Client: Which surface of the target, a heavy-metal-associated domain-containing protein from a Planctomycetaceae bacterium, does my nanobody cover?

Target: MRYVIAGLAACLFAGAVQAGDVTVKGVHLCCGKCVKGATAALEGAEGVSGLTIDKDAGSIVFQAESSEVAQNAIAELAKAGFAGRATLGEERIKLPKINVKKGTTSNEFAIKDVHLCCGGCVNGVKEALEDVEGISEVAGDMEKSVVTIKGDGVDVRKAVQALRKAGFNGTPDLGS

Starting nanobody: EVQLVESGGGLVQAGGSLRLSCVASGITDDLDAMAWYRQPPGNERDWVATILPRKTMYADSVKGRFTVSRDNAKNTLYLQMNSLEPEDTATYYCWDMVHSIWGQGTLVTVSS

This is the structural model for those sequences.
Amino acid sequence: MRYVIAGLAACLFAGAVQAGDVTVKGVHLCCGKCVKGATAALEGAEGVSGLTIDKDAGSIVFQAESSEVAQNAIAELAKAGFAGRATLGEERIKLPKINVKKGTTSNEFAIKDVHLCCGGCVNGVKEALEDVEGISEVAGDMEKSVVTIKGDGVDVRKAVQALRKAGFNGTPDLGS
Amino acid sequence: EVQLVESGGGLVQAGGSLRLSCVASGITDDLDAMAWYRQPPGNERDWVATILPRKTMYADSVKGRFTVSRDNAKNTLYLQMNSLEPEDTATYYCWDMVHSIWGQGTLVTVSS
Repeated sequence: MRYVIAGLAACLFAGAVQAGDVTVKGVHLCCGKCVKGATAALEGAEGVSGLTIDKDAGSIVFQAESSEVAQNAIAELAKAGFAGRATLGEERIKLPKINVKKGTTSNEFAIKDVHLCCGGCVNGVKEALEDVEGISEVAGDMEKSVVTIKGDGVDVRKAVQALRKAGFNGTPDLGS
Repeated sequence: EVQLVESGGGLVQAGGSLRLSCVASGITDDLDAMAWYRQPPGNERDWVATILPRKTMYADSVKGRFTVSRDNAKNTLYLQMNSLEPEDTATYYCWDMVHSIWGQGTLVTVSS
């Protein structure tokens, strides 16, 4: 039997969060190593069941016991370097906030914890950043899971947002 | 050219047991991320079980009755189905997440 439908579950659990199906679309899953990375990110998540991945569709599907479980699962995927458009039923689940002030620019910075499982991932990152204004160089280090960006006045948040649109996530590091 | 072939389906009385096999060919590594689905007659494909390197997951309707396992030396995924009920009647499919392929399915019919 499937999880309880959100409408009825909301009535039965005063103040409780919704259980149901989570669908994550637009995830960059170009190889089997991407699939293994995404499954590893969610393997230990409590309250997650029905985990399946369709690499060719770029989708991850699972069932969450609550909206809190769903939100935590999306945060775990993001921490592992995966981004996508996530819904619980029909409700959108947002990715974690980009912890960089709006308008922050840099001529050289890194984005850490990006899933760079294979050459296809590195190429996907380069393509995602292609239209970001000011970028002159993008390098991916698969061993360290780090993307390095050089340019002139590059908007840091826009770079992360471009990665997210392509199904990648990462944490900017401005420490140089 | 990874291929999945299910077998072990058939007709069984309610309360009986069956063991399904899903043999993978053309793979170069293990069966890390696999799932069983089933499609009851006239219905959509429903998730049954998932097996990951360190975790298994089951649909509520089969929990306690079905067990998923694998034998990587034989490139085979198994579904042990016990205490079968007429509602378990379906075509059973295996799904390889890493290679993004379905098997052809094997029919299980549970009579009352």

Consultant: It covers a helix carrying the target's K36, T39 and E43, the loop that follows, and a strand from T52 to D54. Numbering runs sequentially along each chain, without an antibody scheme. All structures and effects here are computed by a prediction model, and none is measured in a lab.

Client: The first trial makes P53V and Y58L in the binder's CDR2. P53 only grazes the target's E43, and Y58 has no steady contact. What happens?

Consultant: The modelled interaction gets stronger, so this becomes the parent sequence, the basis for further changes and comparisons. V53 makes a backbone hydrogen bond to the target's E43, while L58 has no steady contact. Valine probably supplies the backbone NH that proline lacks, though the two changes aren't tested separately.

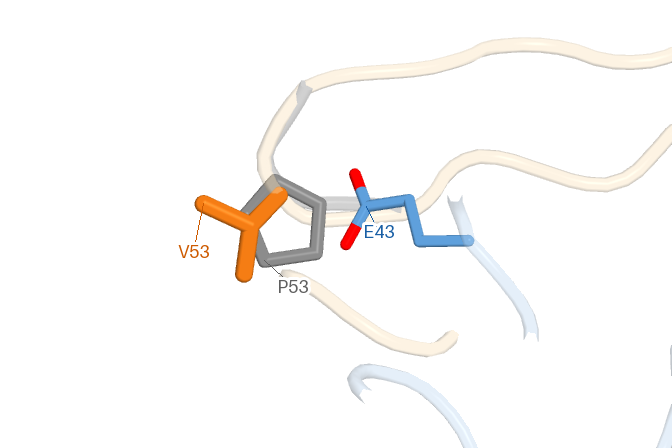
P53V beside the target's E43, with the old side chain gray, the new one orange and target residues blue. Only one of the repeated predictions is pictured each time, with dashes for its possible hydrogen bonds; the text follows the consensus of the predictions, so the two can differ.

Client: Next are K55R in CDR2 and H99R in CDR3. The binder's K55 packs against the target's E43 and hydrogen-bonds to the E43 and A45 backbone. H99 brushes the target's own K55.

Consultant: This pair is expected to help, and both join the parent sequence. R55 keeps lysine's contacts and adds a hydrogen bond to the target's V48 backbone, while R99 stays marginal. Arginine's branched tip may reach more of the loop's carbonyls, but H99R could contribute too.

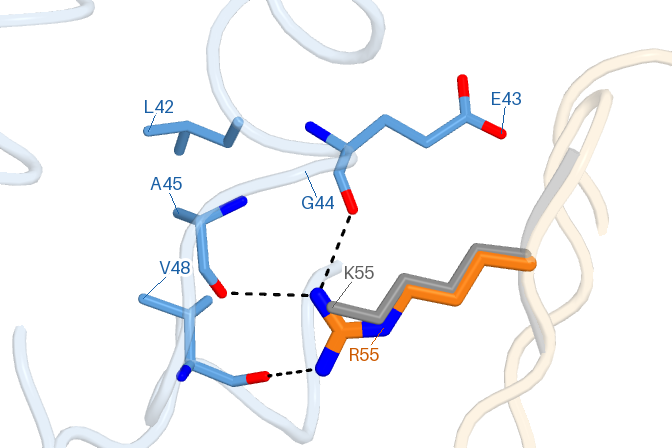
K55R near the target's E43, A45 and V48.

Client: What about R55K with V98I? R55 holds that loop, and V98 in CDR3 rests on the target's G32 and K36.

Consultant: That variant is expected to be a weaker binder. I98 additionally reaches the target's V35, but the bond to V48 goes, as do the salt bridges from the binder's D29 and D32 to the target's K36. Either loss could be responsible.

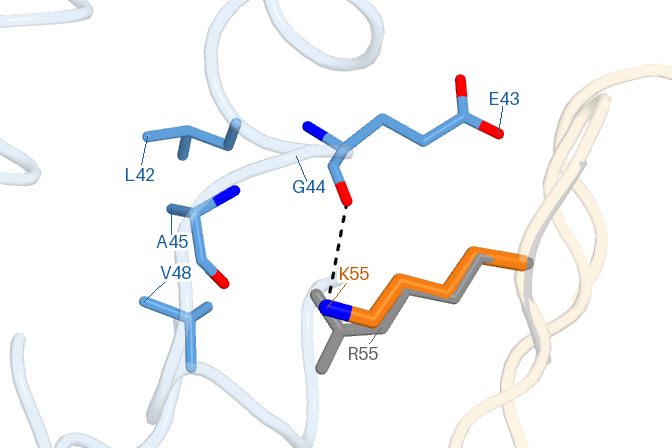
R55K with the target's E43, A45 and V48.

Client: Suppose R55V comes with M57Y. Beside the loop-binding R55, M57 in CDR2 lies against the target's S49, G50 and L51.

Consultant: The modelled interaction gets weaker. V55 still packs on the target's E43 but makes no hydrogen bonds. Y57 bonds to the target's G44 backbone and leaves L51, and the binder's D29 loses its salt bridge. One new hydrogen bond seems poor compensation for arginine's network.

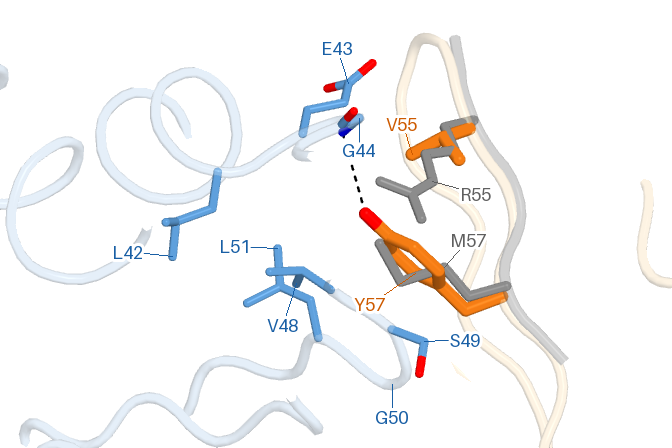
M57Y and R55V around the target's E43, G44, S49, G50 and L51.

Client: And V53I with R55K? Both old residues make backbone hydrogen bonds to the target's E43, and R55 also reaches A45 and V48.

Consultant: Together they are expected to hurt. I53 keeps its backbone bond, but lysine again misses the target's V48. Each replacement of R55 drops that bond and fares worse, which suggests arginine matters, though another change always accompanies it.

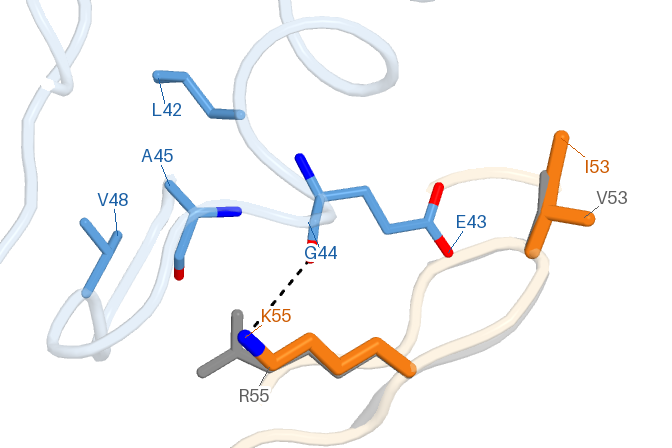
R55K and V53I near the target's E43, A45 and V48.

Client: How does L52N fare alone? This CDR2 leucine packs against T39 and E43 on the target's helix.

Consultant: It is expected to be a much weaker binder, and the model cannot place it confidently. Leucine probably covers the nonpolar parts of those side chains, a job that suits a small polar amide poorly.

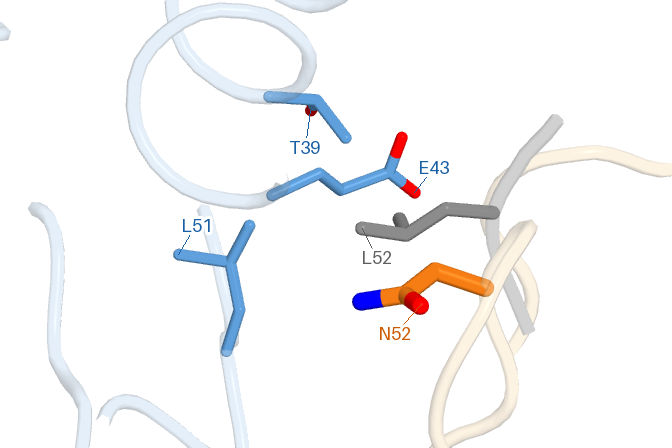
L52N by the target's T39, E43 and L51.

Client: Now take D32Y and L58Y. D32 in CDR1 forms a salt bridge with the target's K36, and L58 skims the target's S49.

Consultant: Here the modelled interaction weakens. Y32 packs against the target's K36, the binder's D29 also loses its bridge to that lysine, and Y58 finds no steady partner. Ring packing may not replace the charge pairing, although undoing Y58L could also cost something.

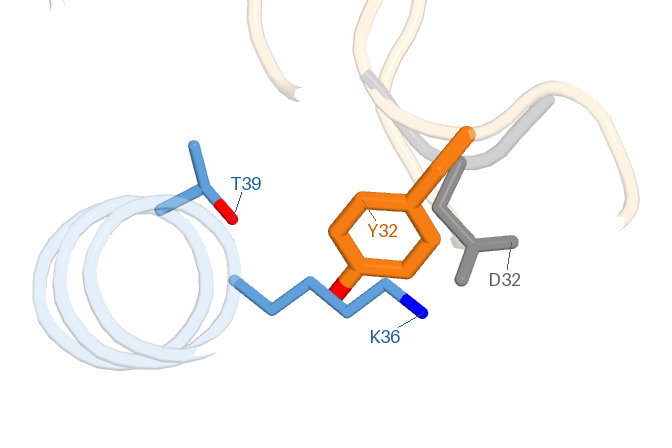
D32Y next to the target's K36 and T39.

Client: What if D32N replaces that bridging aspartate, along with S100R? S100 in CDR3 touches the target's K55 and hydrogen-bonds to its D56.

Consultant: The pair is expected to hurt badly. N32 hardly reaches the target's K36, and R100 instead packs on the target's L29 and bonds to its backbone. The binder's L52 trades the target's T39 for L51, and its W102 meets the target's K55. Lost charge pairing and a shift caused by the bulky arginine are both plausible causes.

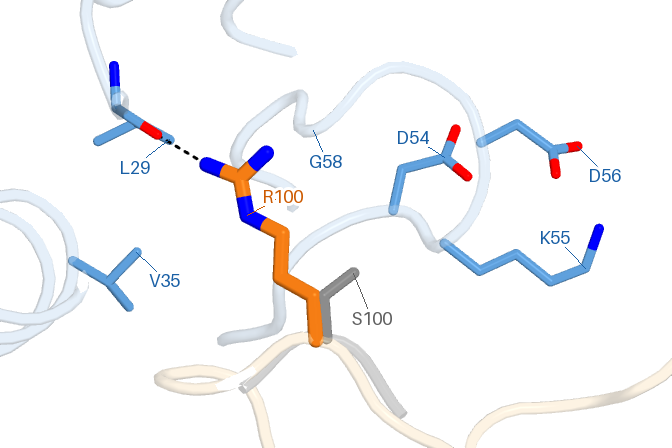
S100R among the target's L29, K55 and D56.

Client: Then there is A35N in CDR1, where alanine makes only glancing contact with the target's T52.

Consultant: This is expected to be a stronger binder, and N35 enters the parent sequence. It hydrogen-bonds to the target's L51 backbone and to T52, and packs against T52 too. The amide appears to satisfy polar groups that alanine cannot, outweighing the loss of the binder's S100 contacts with the target's K55 and D56.

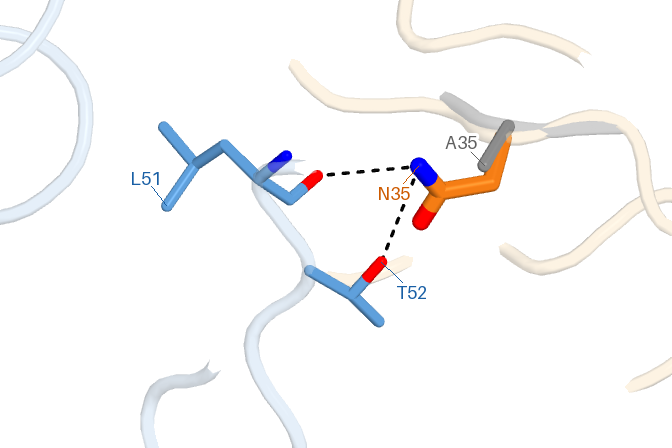
A35N at the target's L51 and T52, with the old binder laid onto the new pose.

Client: What does R54P do? R54 in CDR2 uses its backbone to hydrogen-bond to the target's E43.

Consultant: The modelled interaction gets far weaker, with no reliable pose. Proline has no backbone NH to donate and restricts the loop's shape, so it likely disrupts the run of bonds to E43.

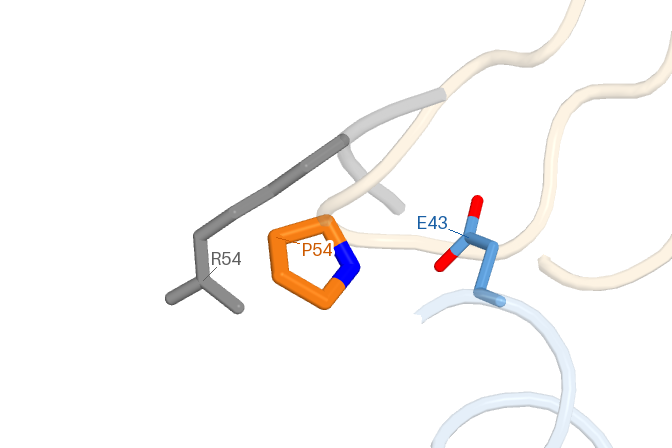
R54P beside the target's E43.

Client: Consider D32E with M97K. In this parent sequence D32 only just touches the target's K36, while M97 in CDR3 packs on the target's T52 and I53.

Consultant: They are expected to hurt greatly, and no dependable complex emerges. D32E preserves the charge, so I suspect M97K more, since it puts a charge where methionine makes nonpolar contact. This trial cannot separate them.

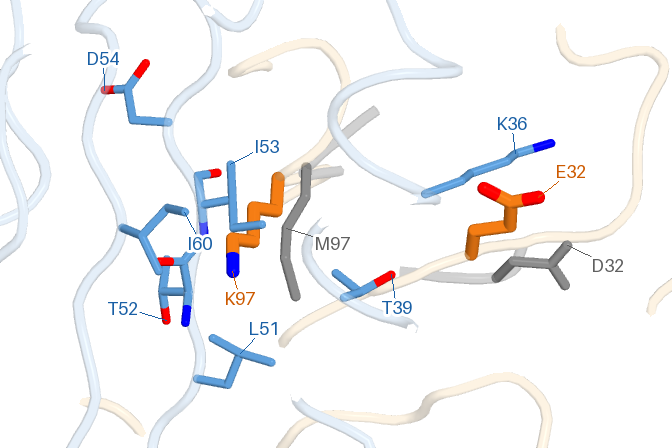
M97K and D32E near the target's K36, T52 and I53, with the variant laid onto the earlier design's pose.

Client: And M57E with M97F? The binder's M57 sits on the target's S49 and L51, and its M97 on T52 and I53.

Consultant: Expect a far weaker binder, whose position the model leaves uncertain. Glutamate brings charge to a packing site, and phenylalanine may be too rigid for methionine's space. Either might be enough.

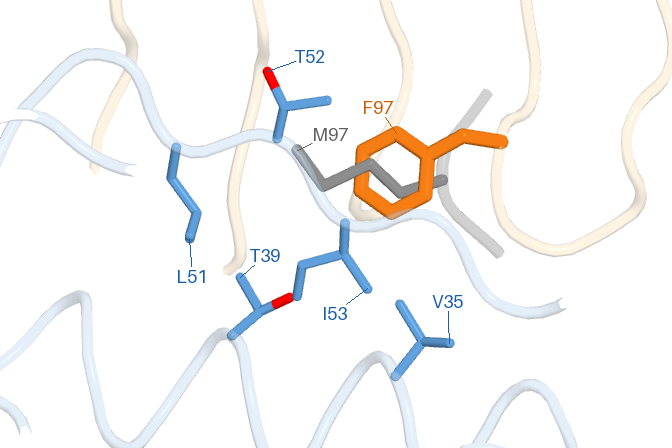
M97F facing the target's L51, T52 and I53.

Client: What about L52F with S100G? L52 packs on the target's T39 and E43, and S100 now merely brushes its D54, K55 and D56.

Consultant: The modelled interaction becomes much weaker, without a trustworthy pose. Taken with L52N, this suggests the site needs leucine's shape as well as its nonpolar character, but glycine may also loosen CDR3.

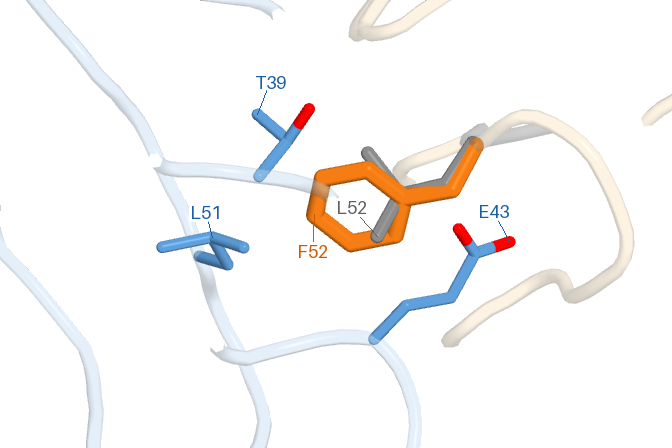
L52F by the target's T39, E43 and L51, with the variant laid onto the earlier design's pose.

Client: Suppose S100G, at that lightly touching position, accompanies N35Q instead. N35 hydrogen-bonds to the target's L51 and T52.

Consultant: That combination is expected to hurt severely, and its placement is unresolved. Glutamine's extra carbon may push the amide past its partners. However, S100G appears in both this trial and the previous one, so it could explain both.

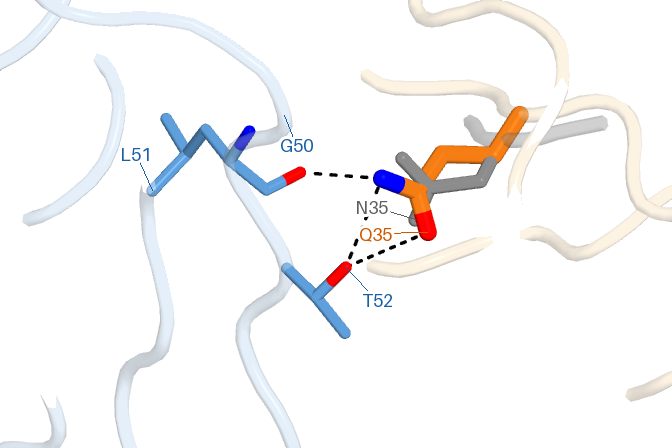
N35Q near the target's G50, L51 and T52.

Client: How about T50A with M97K? T50 in CDR2 packs on the target's L51 and bonds to its backbone, while M97 covers the target's T52 and I53.

Consultant: This is expected to be a much weaker binder, with no convincing pose. Alanine lacks threonine's hydroxyl, and lysine again brings charge to a packing site. The repeat makes M97K suspect without isolating it.

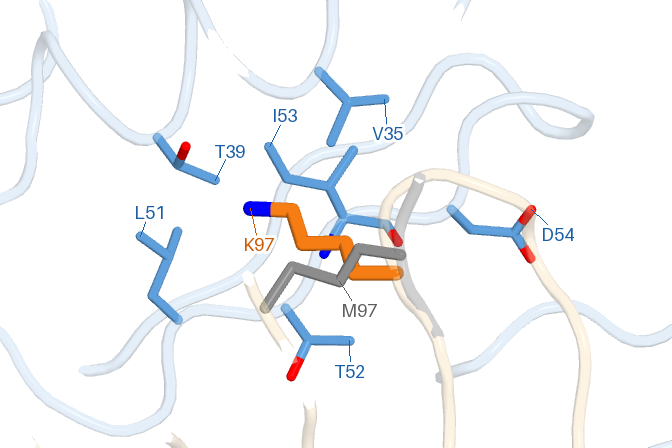
M97K near the target's L51, T52 and I53, with the variant laid onto the earlier design's pose.

Client: What does V98L do alone, given valine's packing on the target's G32 and K36?

Consultant: The modelled interaction is about the same, so the parent sequence keeps valine. L98 also touches the target's V35, and the binder's S100 packs on the target's D56 and bonds to its backbone. The site seems to have room for leucine, but the contacts don't explain the lack of gain.

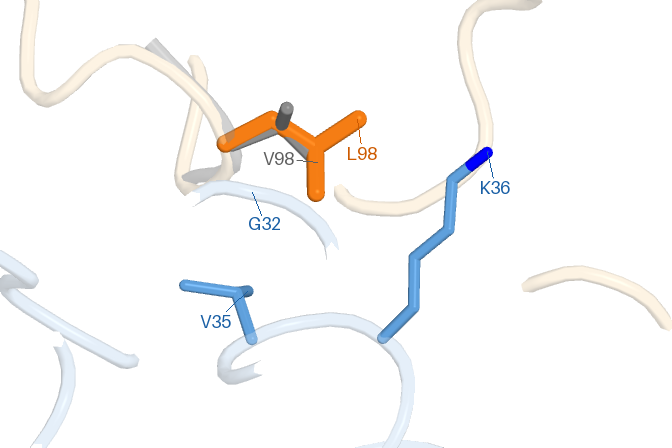
V98L against the target's G32, V35 and K36.

Client: And N35T with M57V? N35 bonds to the target's L51 and T52, and M57 packs on its S49 and L51.

Consultant: The modelled interaction gets far weaker, and the pose is in doubt. Both replacements are shorter and branch near the backbone, so either may fall short of its partners.

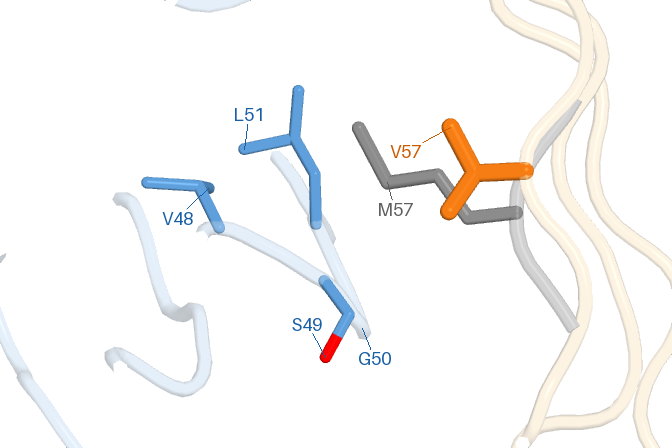
M57V alongside the target's S49, G50 and L51.

Client: Which design comes out best overall?

Consultant: The one carrying A35N, P53V, K55R, Y58L and H99R. It is expected to be a far stronger binder than the starting nanobody, with a confidently predicted interface.

Final nanobody: EVQLVESGGGLVQAGGSLRLSCVASGITDDLDAMNWYRQPPGNERDWVATILVRRTMLADSVKGRFTVSRDNAKNTLYLQMNSLEPEDTATYYCWDMVRSIWGQGTLVTVSS

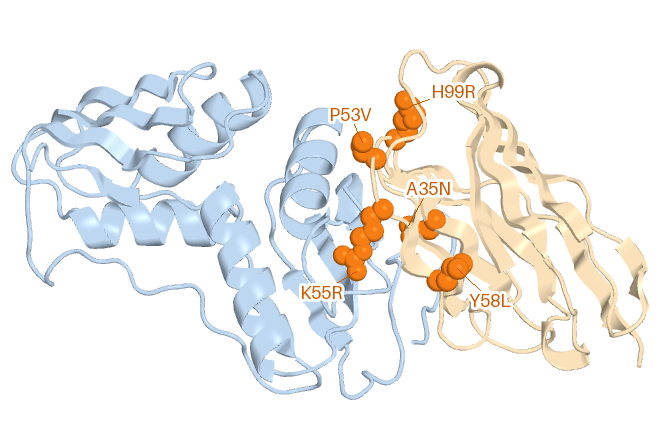
The whole final complex, with the target pale blue, the binder pale orange and side chains that differ from the start as orange spheres.

Client: So what does this target want from a binder?

Consultant: The predictions favor backbone hydrogen bonds from binder positions 53 to 55 to the target's E43, with arginine at 55 reaching into the following loop and leucine at 52 against the helix. Around the target's L51 and T52, they favor asparagine at binder position 35 and retain T50 and Y37 as hydrogen-bond partners. Flexible methionines at 57 and 97 and a medium aliphatic residue at 98 supply packing, with an acidic CDR1 residue near the target's K36. The binder's W47 and W95 also make contact but are never varied.

The clearest things to avoid are asparagine at binder position 52 and proline at 54. Paired changes also argue, less firmly, against charge or altered shape at 57 and 97, a ring at 52, losing the acid at 32, glutamine or threonine at 35, alanine at 50, and glycine or arginine at 100.